Designing an antibody for an arginine-rich patch of a DUF1918 protein

How does an antibody grip a surface crowded with arginines? Each arginine ends in a flat, positively charged group that seeks carboxylates and other hydrogen-bond acceptors, yet its hydrocarbon stem can lie against nonpolar side chains. Our target, a DUF1918 domain-containing protein, poses this problem across loops and a short stretch of strand, where arginines mix with an aspartate and a few nonpolar residues. All structures and changes in binding discussed here come from computation, not experiment.

The target sequence: MMAQIDADNSHPKPDDGKIIELEPGSQPLVRVGEIYGRAIKYTRTFGLVEWVDDRRIYHVEWFPAGQVRRVDEETWRGRPL

The starting antibody Fv: VH: QVQLTESGPGLVAPSQSLSITCTVSGFSLTDYEVHWVRQPPGKGLEWLVVILVNGSPAYNSALKSRLSISKDNSKSQVFLKMNSLQTDDTAMYYCARLSFEAYWGQGTTLTVSS VL: DIELTQSPATLSVTPGDSVSLSCRASQSVNKFLHWYQQKSHESPRLLIKYADTLESGIPSRFSGSGSGTDFTLSINSVETEDFGMYFCQQDRLLPLTFGGGTKLEIK

Folding the sequences together gives this model.
């Protein structure tokens, strides 16, 4: 069994500013390529995205901000978090 | 090549227990959950239970007092047990991997009859 | 639990006809609605996944549409091999649930 890396405890890039935690209710629905998730933290140029895949496995990972796109609930195709 | 195969007793008397084994190949039970689904003759599909990747089960609430599920990841086997069988438990029993694609076993028939 | 209601229960058609089968969910399943075909004495065969995505190896005369609570399976120009049972299934939430099915039969 691979342990899931706890990405929310690691800074994605030195000198990219403080990690800012988004409060519940301010965590936008997003997509990263084919991943549909929710952004929960950010730095100046990175966003931390959580999602559940089709195997019902929870993931959380930092992505460059340019890869993270907000989506409306109507077009969001993610699994419930 | 993904394959699931059910193995069960065929015929069981009322009040006894069912034990069926799903043997999988072409994927790991550490990567995919496995579902059990039954179908009484001439009727629709009824979901029974899933064993999640982490080994936790989720049961059909109407049947949960009679069901148990476990797996052995190293043997690629999933084990279903159902207690207190009655004649209306007569059905085809399938195991299936239903994440991304759908892979169903061929099913194993259970007949509950005195 | 998310209840799936299929209609009609039976469709009687002649080969070459086009048909639509309905599946309605008691609450939103977003796009997590899948369509199966089942012929007598066979395991279910996935046709359409995620409401509208054709499974590999399935003829293009099958198509799916819908999101949320209302879904349609369409068969353009029914062929004799298409007769059988059709089920919808959701996997947005556990427990997984199946519709009661639509029987497609020859008129």
């Amino acid at each position: 069994m691979m342990a899931q890396i706890d990405a929310d405890n690691s800074h994605p890039k030195p000198d990219d500013g403080k990690i800012i935690e988004l409060e519940p209710g301010s965590q936008p629905l997003v997509r990263v390529g084919e991943i549909y998730g929710r952004a929960i933290k950010y730095t100046r140029t990175f966003g931390l995205v959580e999602w559940v895949d089709d195997r019902r496995i929870y993931h959380v990972e930092w992505f460059p901000a340019g890869q993270v796109r907000r989506v409306d609930e109507e077009t969001w195709r993610g699994r419930p978090l | 090549q993904v394959q699931l195969t059910e193995s069960g007793p065929g015929l069981v008397a009322p009040s006894q227990s069912l034990s069926i084994t799903c043997t999988v190949s072409g994927f790991s039970l550490t990567d995919y959950e496995v579902h059990w689904v039954r179908q009484p003759p001439g009727k629709g599909l009824e979901w029974l239970v899933v064993i999640l990747v982490n080994g936790s089960p989720a049961y059909n609430s109407a049947l949960k007092s009679r069901l148990s599920i476990s797996k052995d990841n190293s043997k690629s086997q999933v084990f279903l047990k159902m207690n207190s069988l009655q004649t209306d438990d007569t059905a085809m029993y399938y195991c299936a991997r239903l994440s991304f694609e759908a892979y169903w076993g061929q099913g194993t028939t259970l007949t509950v009859s005195s | 639990d998310i209840e799936l209601t299929q209609s009609p229960a039976t469709l009687s058609v002649t080969p070459g006809d086009s048909v639509s089968l309905s599946c309605r969910a008691s609450q939103s399943v977003n796009k997590f609605l899948h369509w199966y075909q089942q012929k007598s004495h066979e395991s279910p065969r996935l046709l359409i996944k995620y409401a509208d995505t054709l499974e590999s190896g399935i003829p293009s005369r099958f198509s799916g549409s819908g999101s949320g609570t209302d879904f349609t399976l369409s068969i353009n120009s029914v062929e004799t091999e298409d007769f059988g049972m059709y089920f919808c299934q959701q996997d947005r939430l556990l427990p997984l649930t199946f519709g009661g099915g639509t029987k497609l039969e020859i008129k």

Antibody residues carry H: for the heavy chain or L: for the light chain, and target residues have no prefix. Numbering is sequential along each chain.

In the starting model, the heavy chain meets the target's Asp54, Arg55 and Arg56. The light chain shares Asp54 and Arg56 and also covers the loop from Trp76 to Pro80, where L:Phe32 lies across Arg77, Gly78 and Arg79. This antibody is our first running best, and each design is built on and compared with the running best of the moment.

The first design combines H:D31G/H:E33L/L:D52L, and computed binding goes down sharply. H:Glu33, in CDR-H1, forms a salt bridge with Arg56 that leucine cannot make. H:Asp31 hydrogen-bonds to Arg55 through its backbone, which glycine may loosen, while L:Asp52 has no stable contact. The lost charge pair is a plausible cause, but the swaps are not separated and the variant cannot be placed reliably on the target.

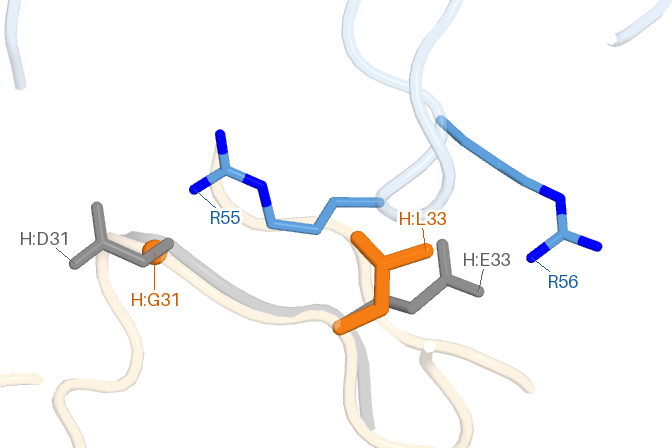
H:E33L and H:D31G are laid onto the earlier pose beside Arg55 and Arg56, with old side chains gray, new ones orange and target residues blue. Throughout, dashed lines are the polar contacts of just the one model drawn; the description keeps to bonds found in a majority of the models.

L:Y50M is expected to reduce affinity greatly. The tyrosine, in CDR-L2, rests against Asp54 and hydrogen-bonds to it. Methionine offers neither a hydroxyl nor a rigid ring, and either loss could matter; the modelled complex is too uncertain to say which.

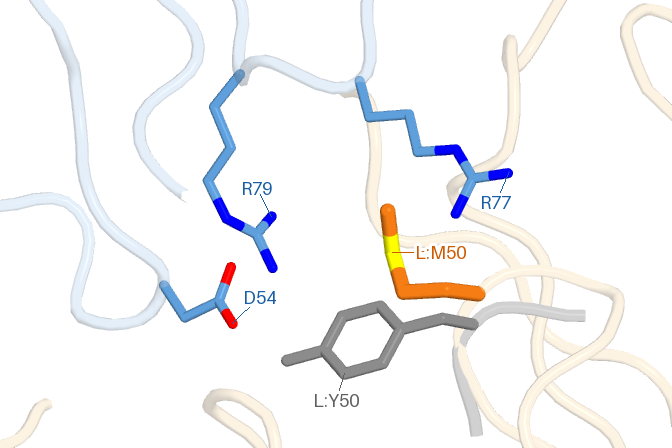
L:Y50M is shown with Asp54, Arg77 and Arg79.

With L:L94A, predicted affinity decreases steeply. L:Leu94, in CDR-L3, lies against Arg56, the same arginine that H:Glu33 pairs with. Alanine is probably too short to supply that nonpolar support, although no trustworthy structure emerges to confirm it.

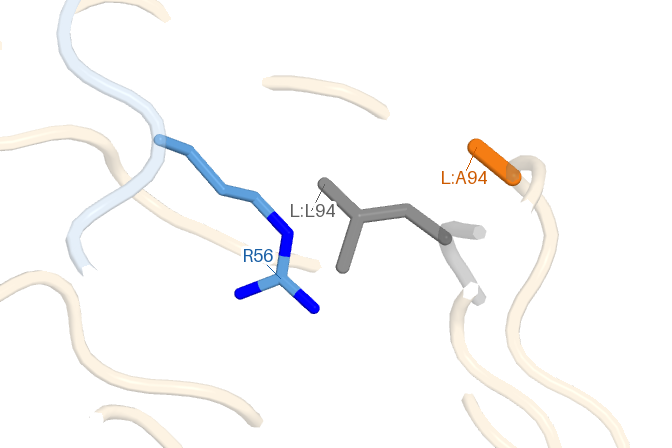
L:L94A is shown beside Arg56.

L:K31R makes computed binding go up. The lysine in CDR-L1 lies against Arg77, and arginine keeps that contact while bringing its own positive charge close. Like charges repel, but the flat ends of two arginines can stack, which may explain the gain. This design becomes the running best, and L:Arg31 is carried forward.

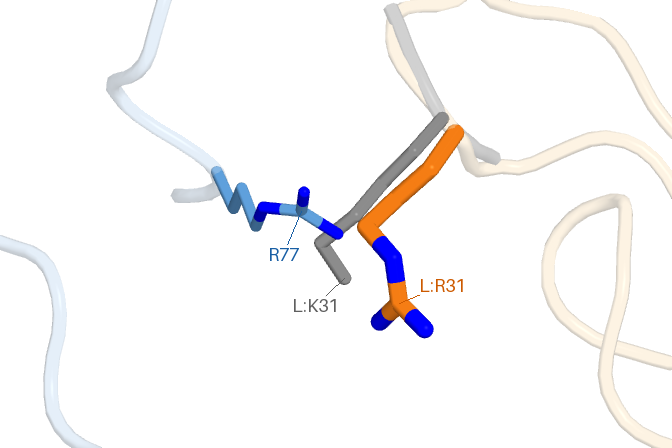
L:K31R is shown beside Arg77.

The combination H:F100W/L:D91S/L:L94V is expected to hurt badly. In the running best, L:Asp91 of CDR-L3 forms a salt bridge with Arg79, and its backbone hydrogen-bonds to Arg56 and Arg79. Serine removes that charge, valine shortens the side chain beside Arg56, and tryptophan adds bulk where H:Phe100 of CDR-H3 only grazes Asp54. No dependable arrangement results, and any of these changes could contribute.

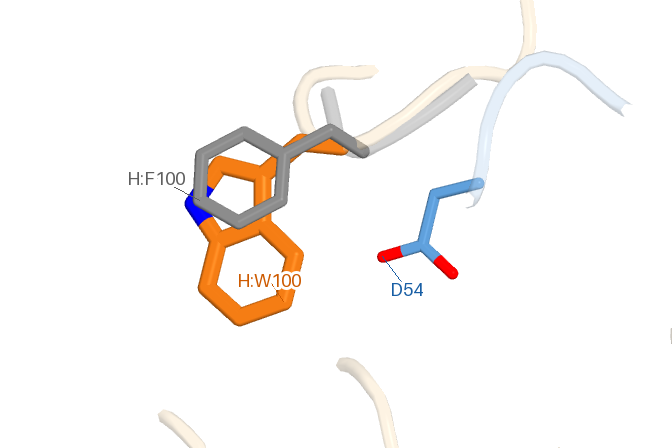
H:F100W is laid onto the earlier pose near Asp54.

For H:E33N/L:T53E/L:R92Y, computed binding goes far down. Neutral asparagine cannot preserve the salt bridge to Arg56. L:Thr53 has no consistent partner, and L:Arg92 leans on Pro80; where their replacements sit is unclear. Both designs that remove H:Glu33 fare poorly, which suggests that its charge matters, though neither isolates it.

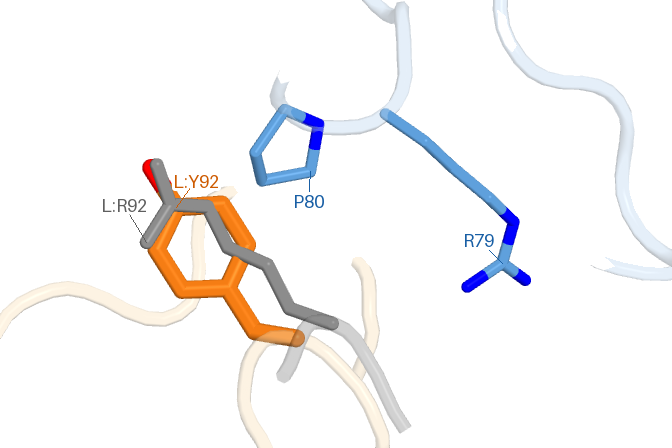
L:R92Y is laid onto the earlier pose near Arg79 and Pro80.

L:R92Y alone leaves predicted affinity about the same. Tyrosine at this CDR-L3 position rests on Pro80 as arginine does, so a ring seems to serve as well as arginine's long stem and flat tip. The preceding loss therefore probably involves the other swaps. The running best stays as it is.

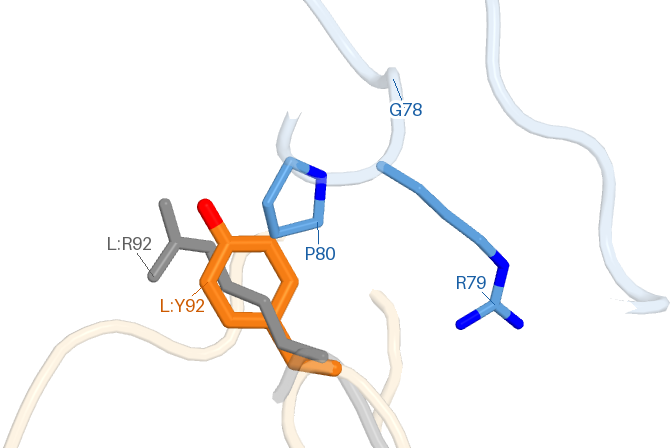
L:R92Y is shown with Gly78, Arg79 and Pro80.

A large decrease in predicted affinity follows L:L94K. Leucine gives Arg56 an uncharged, branched surface, whereas lysine brings a flexible chain and a positive charge. Repulsion and poorer packing are reasonable guesses, since the variant finds no convincing position. The like charge accepted near Arg77 is evidently no general rule for this site.

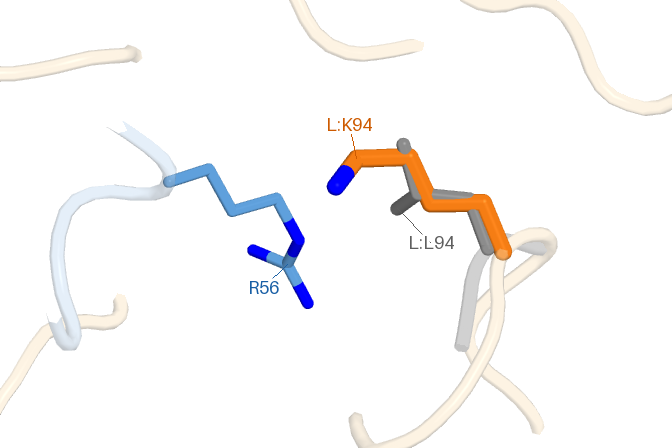
L:L94K is laid onto the earlier pose beside Arg56.

L:L94V on its own is expected to reduce affinity, though less severely than lysine. Valine is nonpolar but one carbon shorter than leucine, and it only brushes Arg56. Taken together, alanine, lysine and valine suggest that this position needs both reach and nonpolar character.

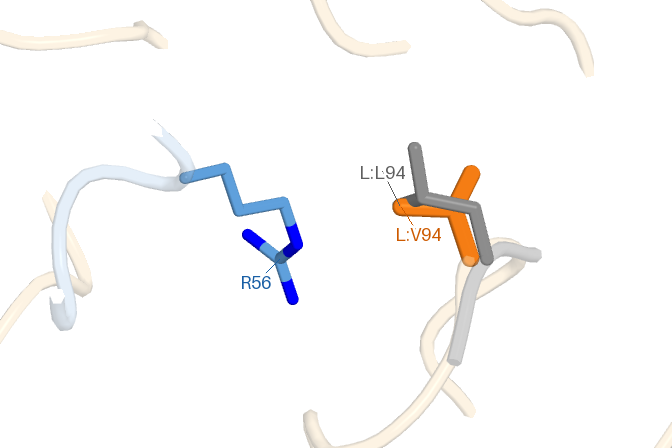
L:L94V is shown beside Arg56.

With L:L93Y, computed binding is essentially unchanged. Leucine and tyrosine both sit against Pro80 from CDR-L3, and the larger ring finds no additional partner. The swap is not carried forward.

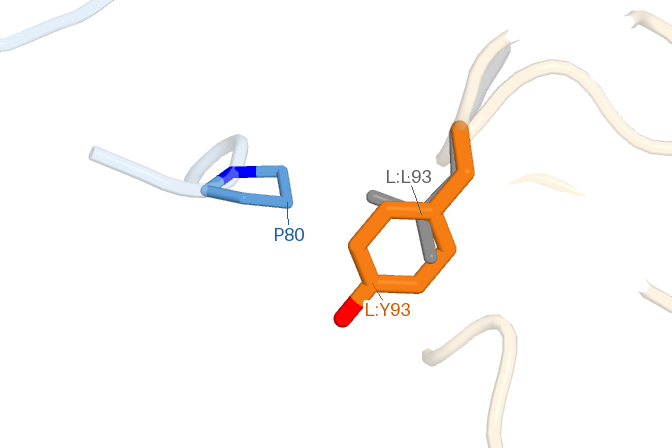
L:L93Y is shown beside Pro80.

Predicted affinity decreases with L:R92L. Leucine still lies against Pro80, so the contacts do not explain the loss. Perhaps the longer reach or flat surface shared by arginine and tyrosine suits this position better.

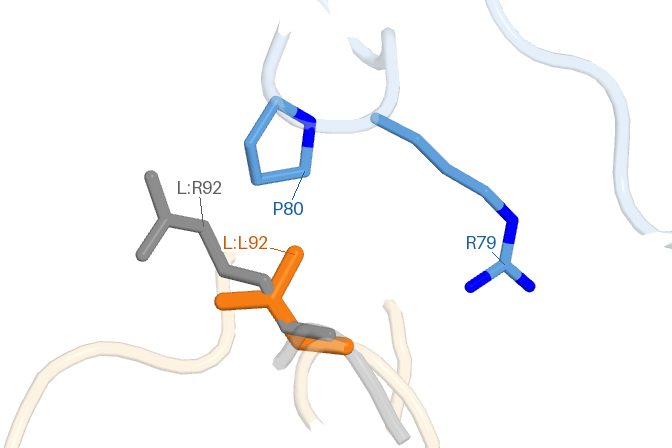
L:R92L is shown with Arg79 and Pro80.

H:V53W/L:R31Q/L:Y50N is expected to reduce affinity greatly. H:Val53, in CDR-H2, just reaches Ile57, and tryptophan may be too large there. Glutamine replaces the favorable arginine beside Arg77, and asparagine removes the ring against Asp54. The new contacts cannot be assigned with confidence, but the outcome agrees with the single swaps at both light-chain positions.

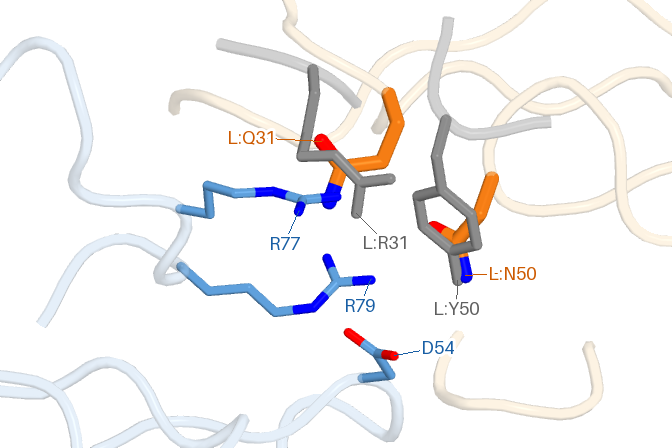
L:R31Q and L:Y50N are shown with Asp54, Arg77 and Arg79.

Under H:S99E/L:R31K/L:Y50D, computed binding goes down a long way. H:Ser99, in CDR-H3, hydrogen-bonds to the backbone of Asp54 and nestles against Arg55, while L:Tyr50 also contacts Asp54. The design thus puts two carboxylates near a target carboxylate and undoes the gain beside Arg77. Its geometry is unresolved, but repulsion is plausible: even an arginine-rich site need not welcome acids everywhere.

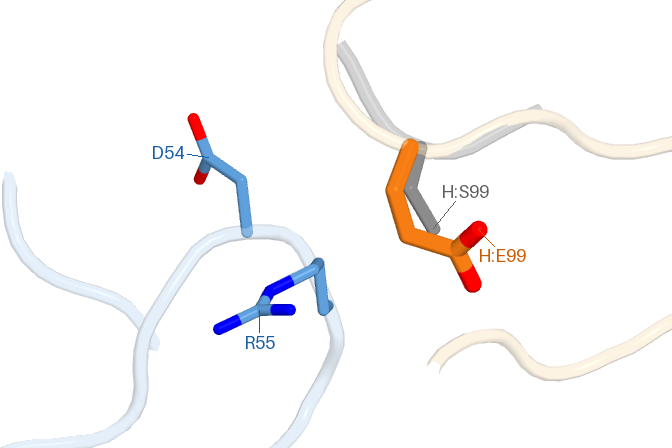
H:S99E is laid onto the earlier pose near Asp54 and Arg55.

Predicted affinity decreases sharply with H:Y32N/H:S99K/L:L93E. The ring of H:Tyr32 in CDR-H1, which lies against Arg55, is gone. A long lysine replaces the compact serine beside that same arginine, and a charged glutamate replaces the leucine on Pro80. Each could be unfavorable, and without a settled structure we cannot apportion the loss.

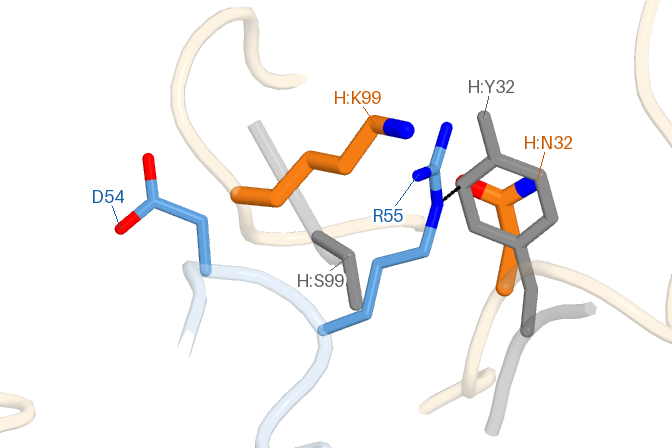
H:S99K and H:Y32N are shown with Asp54 and Arg55.

H:F100L/L:R92Y/L:L96A is expected to enhance affinity. Where H:Phe100 skims Asp54, leucine settles against Arg55. L:Tyr92 maintains the contact with Pro80, and L:Ala96 in CDR-L3 gives up a marginal touch on Arg56. H:Ser99 also loses its hydrogen bond to the Asp54 backbone. Because L:R92Y alone is neutral, the new packing on Arg55 is an attractive explanation, but the alanine or the combination could be responsible. All three swaps enter the running best.

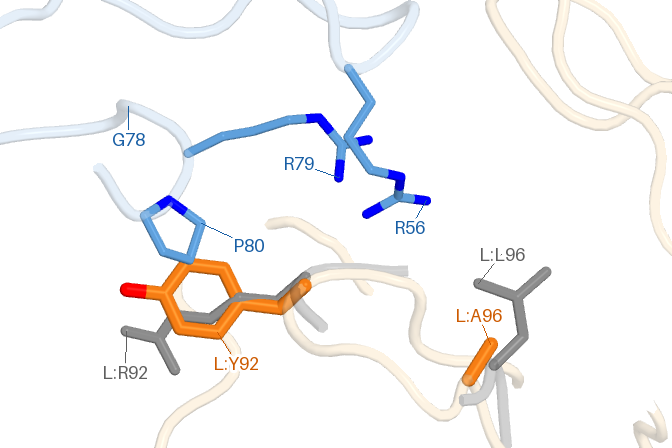
L:R92Y and L:L96A are shown with Arg56, Gly78, Arg79 and Pro80.

The best design overall therefore carries H:F100L/L:K31R/L:R92Y/L:L96A. Its computed binding is far above that of the start, and its modelled interface is moderately confident.

The final sequence: VH: QVQLTESGPGLVAPSQSLSITCTVSGFSLTDYEVHWVRQPPGKGLEWLVVILVNGSPAYNSALKSRLSISKDNSKSQVFLKMNSLQTDDTAMYYCARLSLEAYWGQGTTLTVSS VL: DIELTQSPATLSVTPGDSVSLSCRASQSVNRFLHWYQQKSHESPRLLIKYADTLESGIPSRFSGSGSGTDFTLSINSVETEDFGMYFCQQDYLLPATFGGGTKLEIK

In this model L:Arg31 still lies against Arg77, and it also hydrogen-bonds to that residue's backbone and forms a salt bridge with Asp54. L:Tyr50 remains against Asp54 without its original hydrogen bond, which hints that the ring itself is useful.

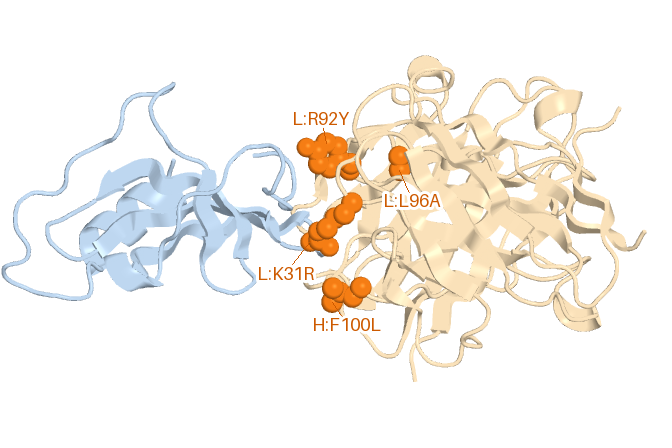
The whole final complex is shown with the target pale blue, the antibody pale orange and side chains that differ from the start as orange spheres.

What, then, does this target want? The predictions favor a binder that both pairs with its arginines and packs along them. H:Glu33 and L:Asp91 supply carboxylates for Arg56 and Arg79, although neither is tested alone. H:Tyr32, a small H:Ser99 and H:Leu100 gather around Arg55, while L:Asn30 and L:Phe32 hold the loop beginning at Trp76. The clearest preferences, from single swaps, are L:Leu94 against Arg56, L:Tyr50 against Asp54 and L:Arg31 beside Arg77. Near Pro80 there is more freedom, with arginine or tyrosine accepted at L:92 and leucine or tyrosine at L:93.

The predictions disfavor a shorter or positively charged side chain at L:94, loss of the tyrosine at L:50, and leucine at L:92. On the weaker evidence of combined swaps, they also argue against removing either salt-bridging acid or placing a long, charged residue at H:99.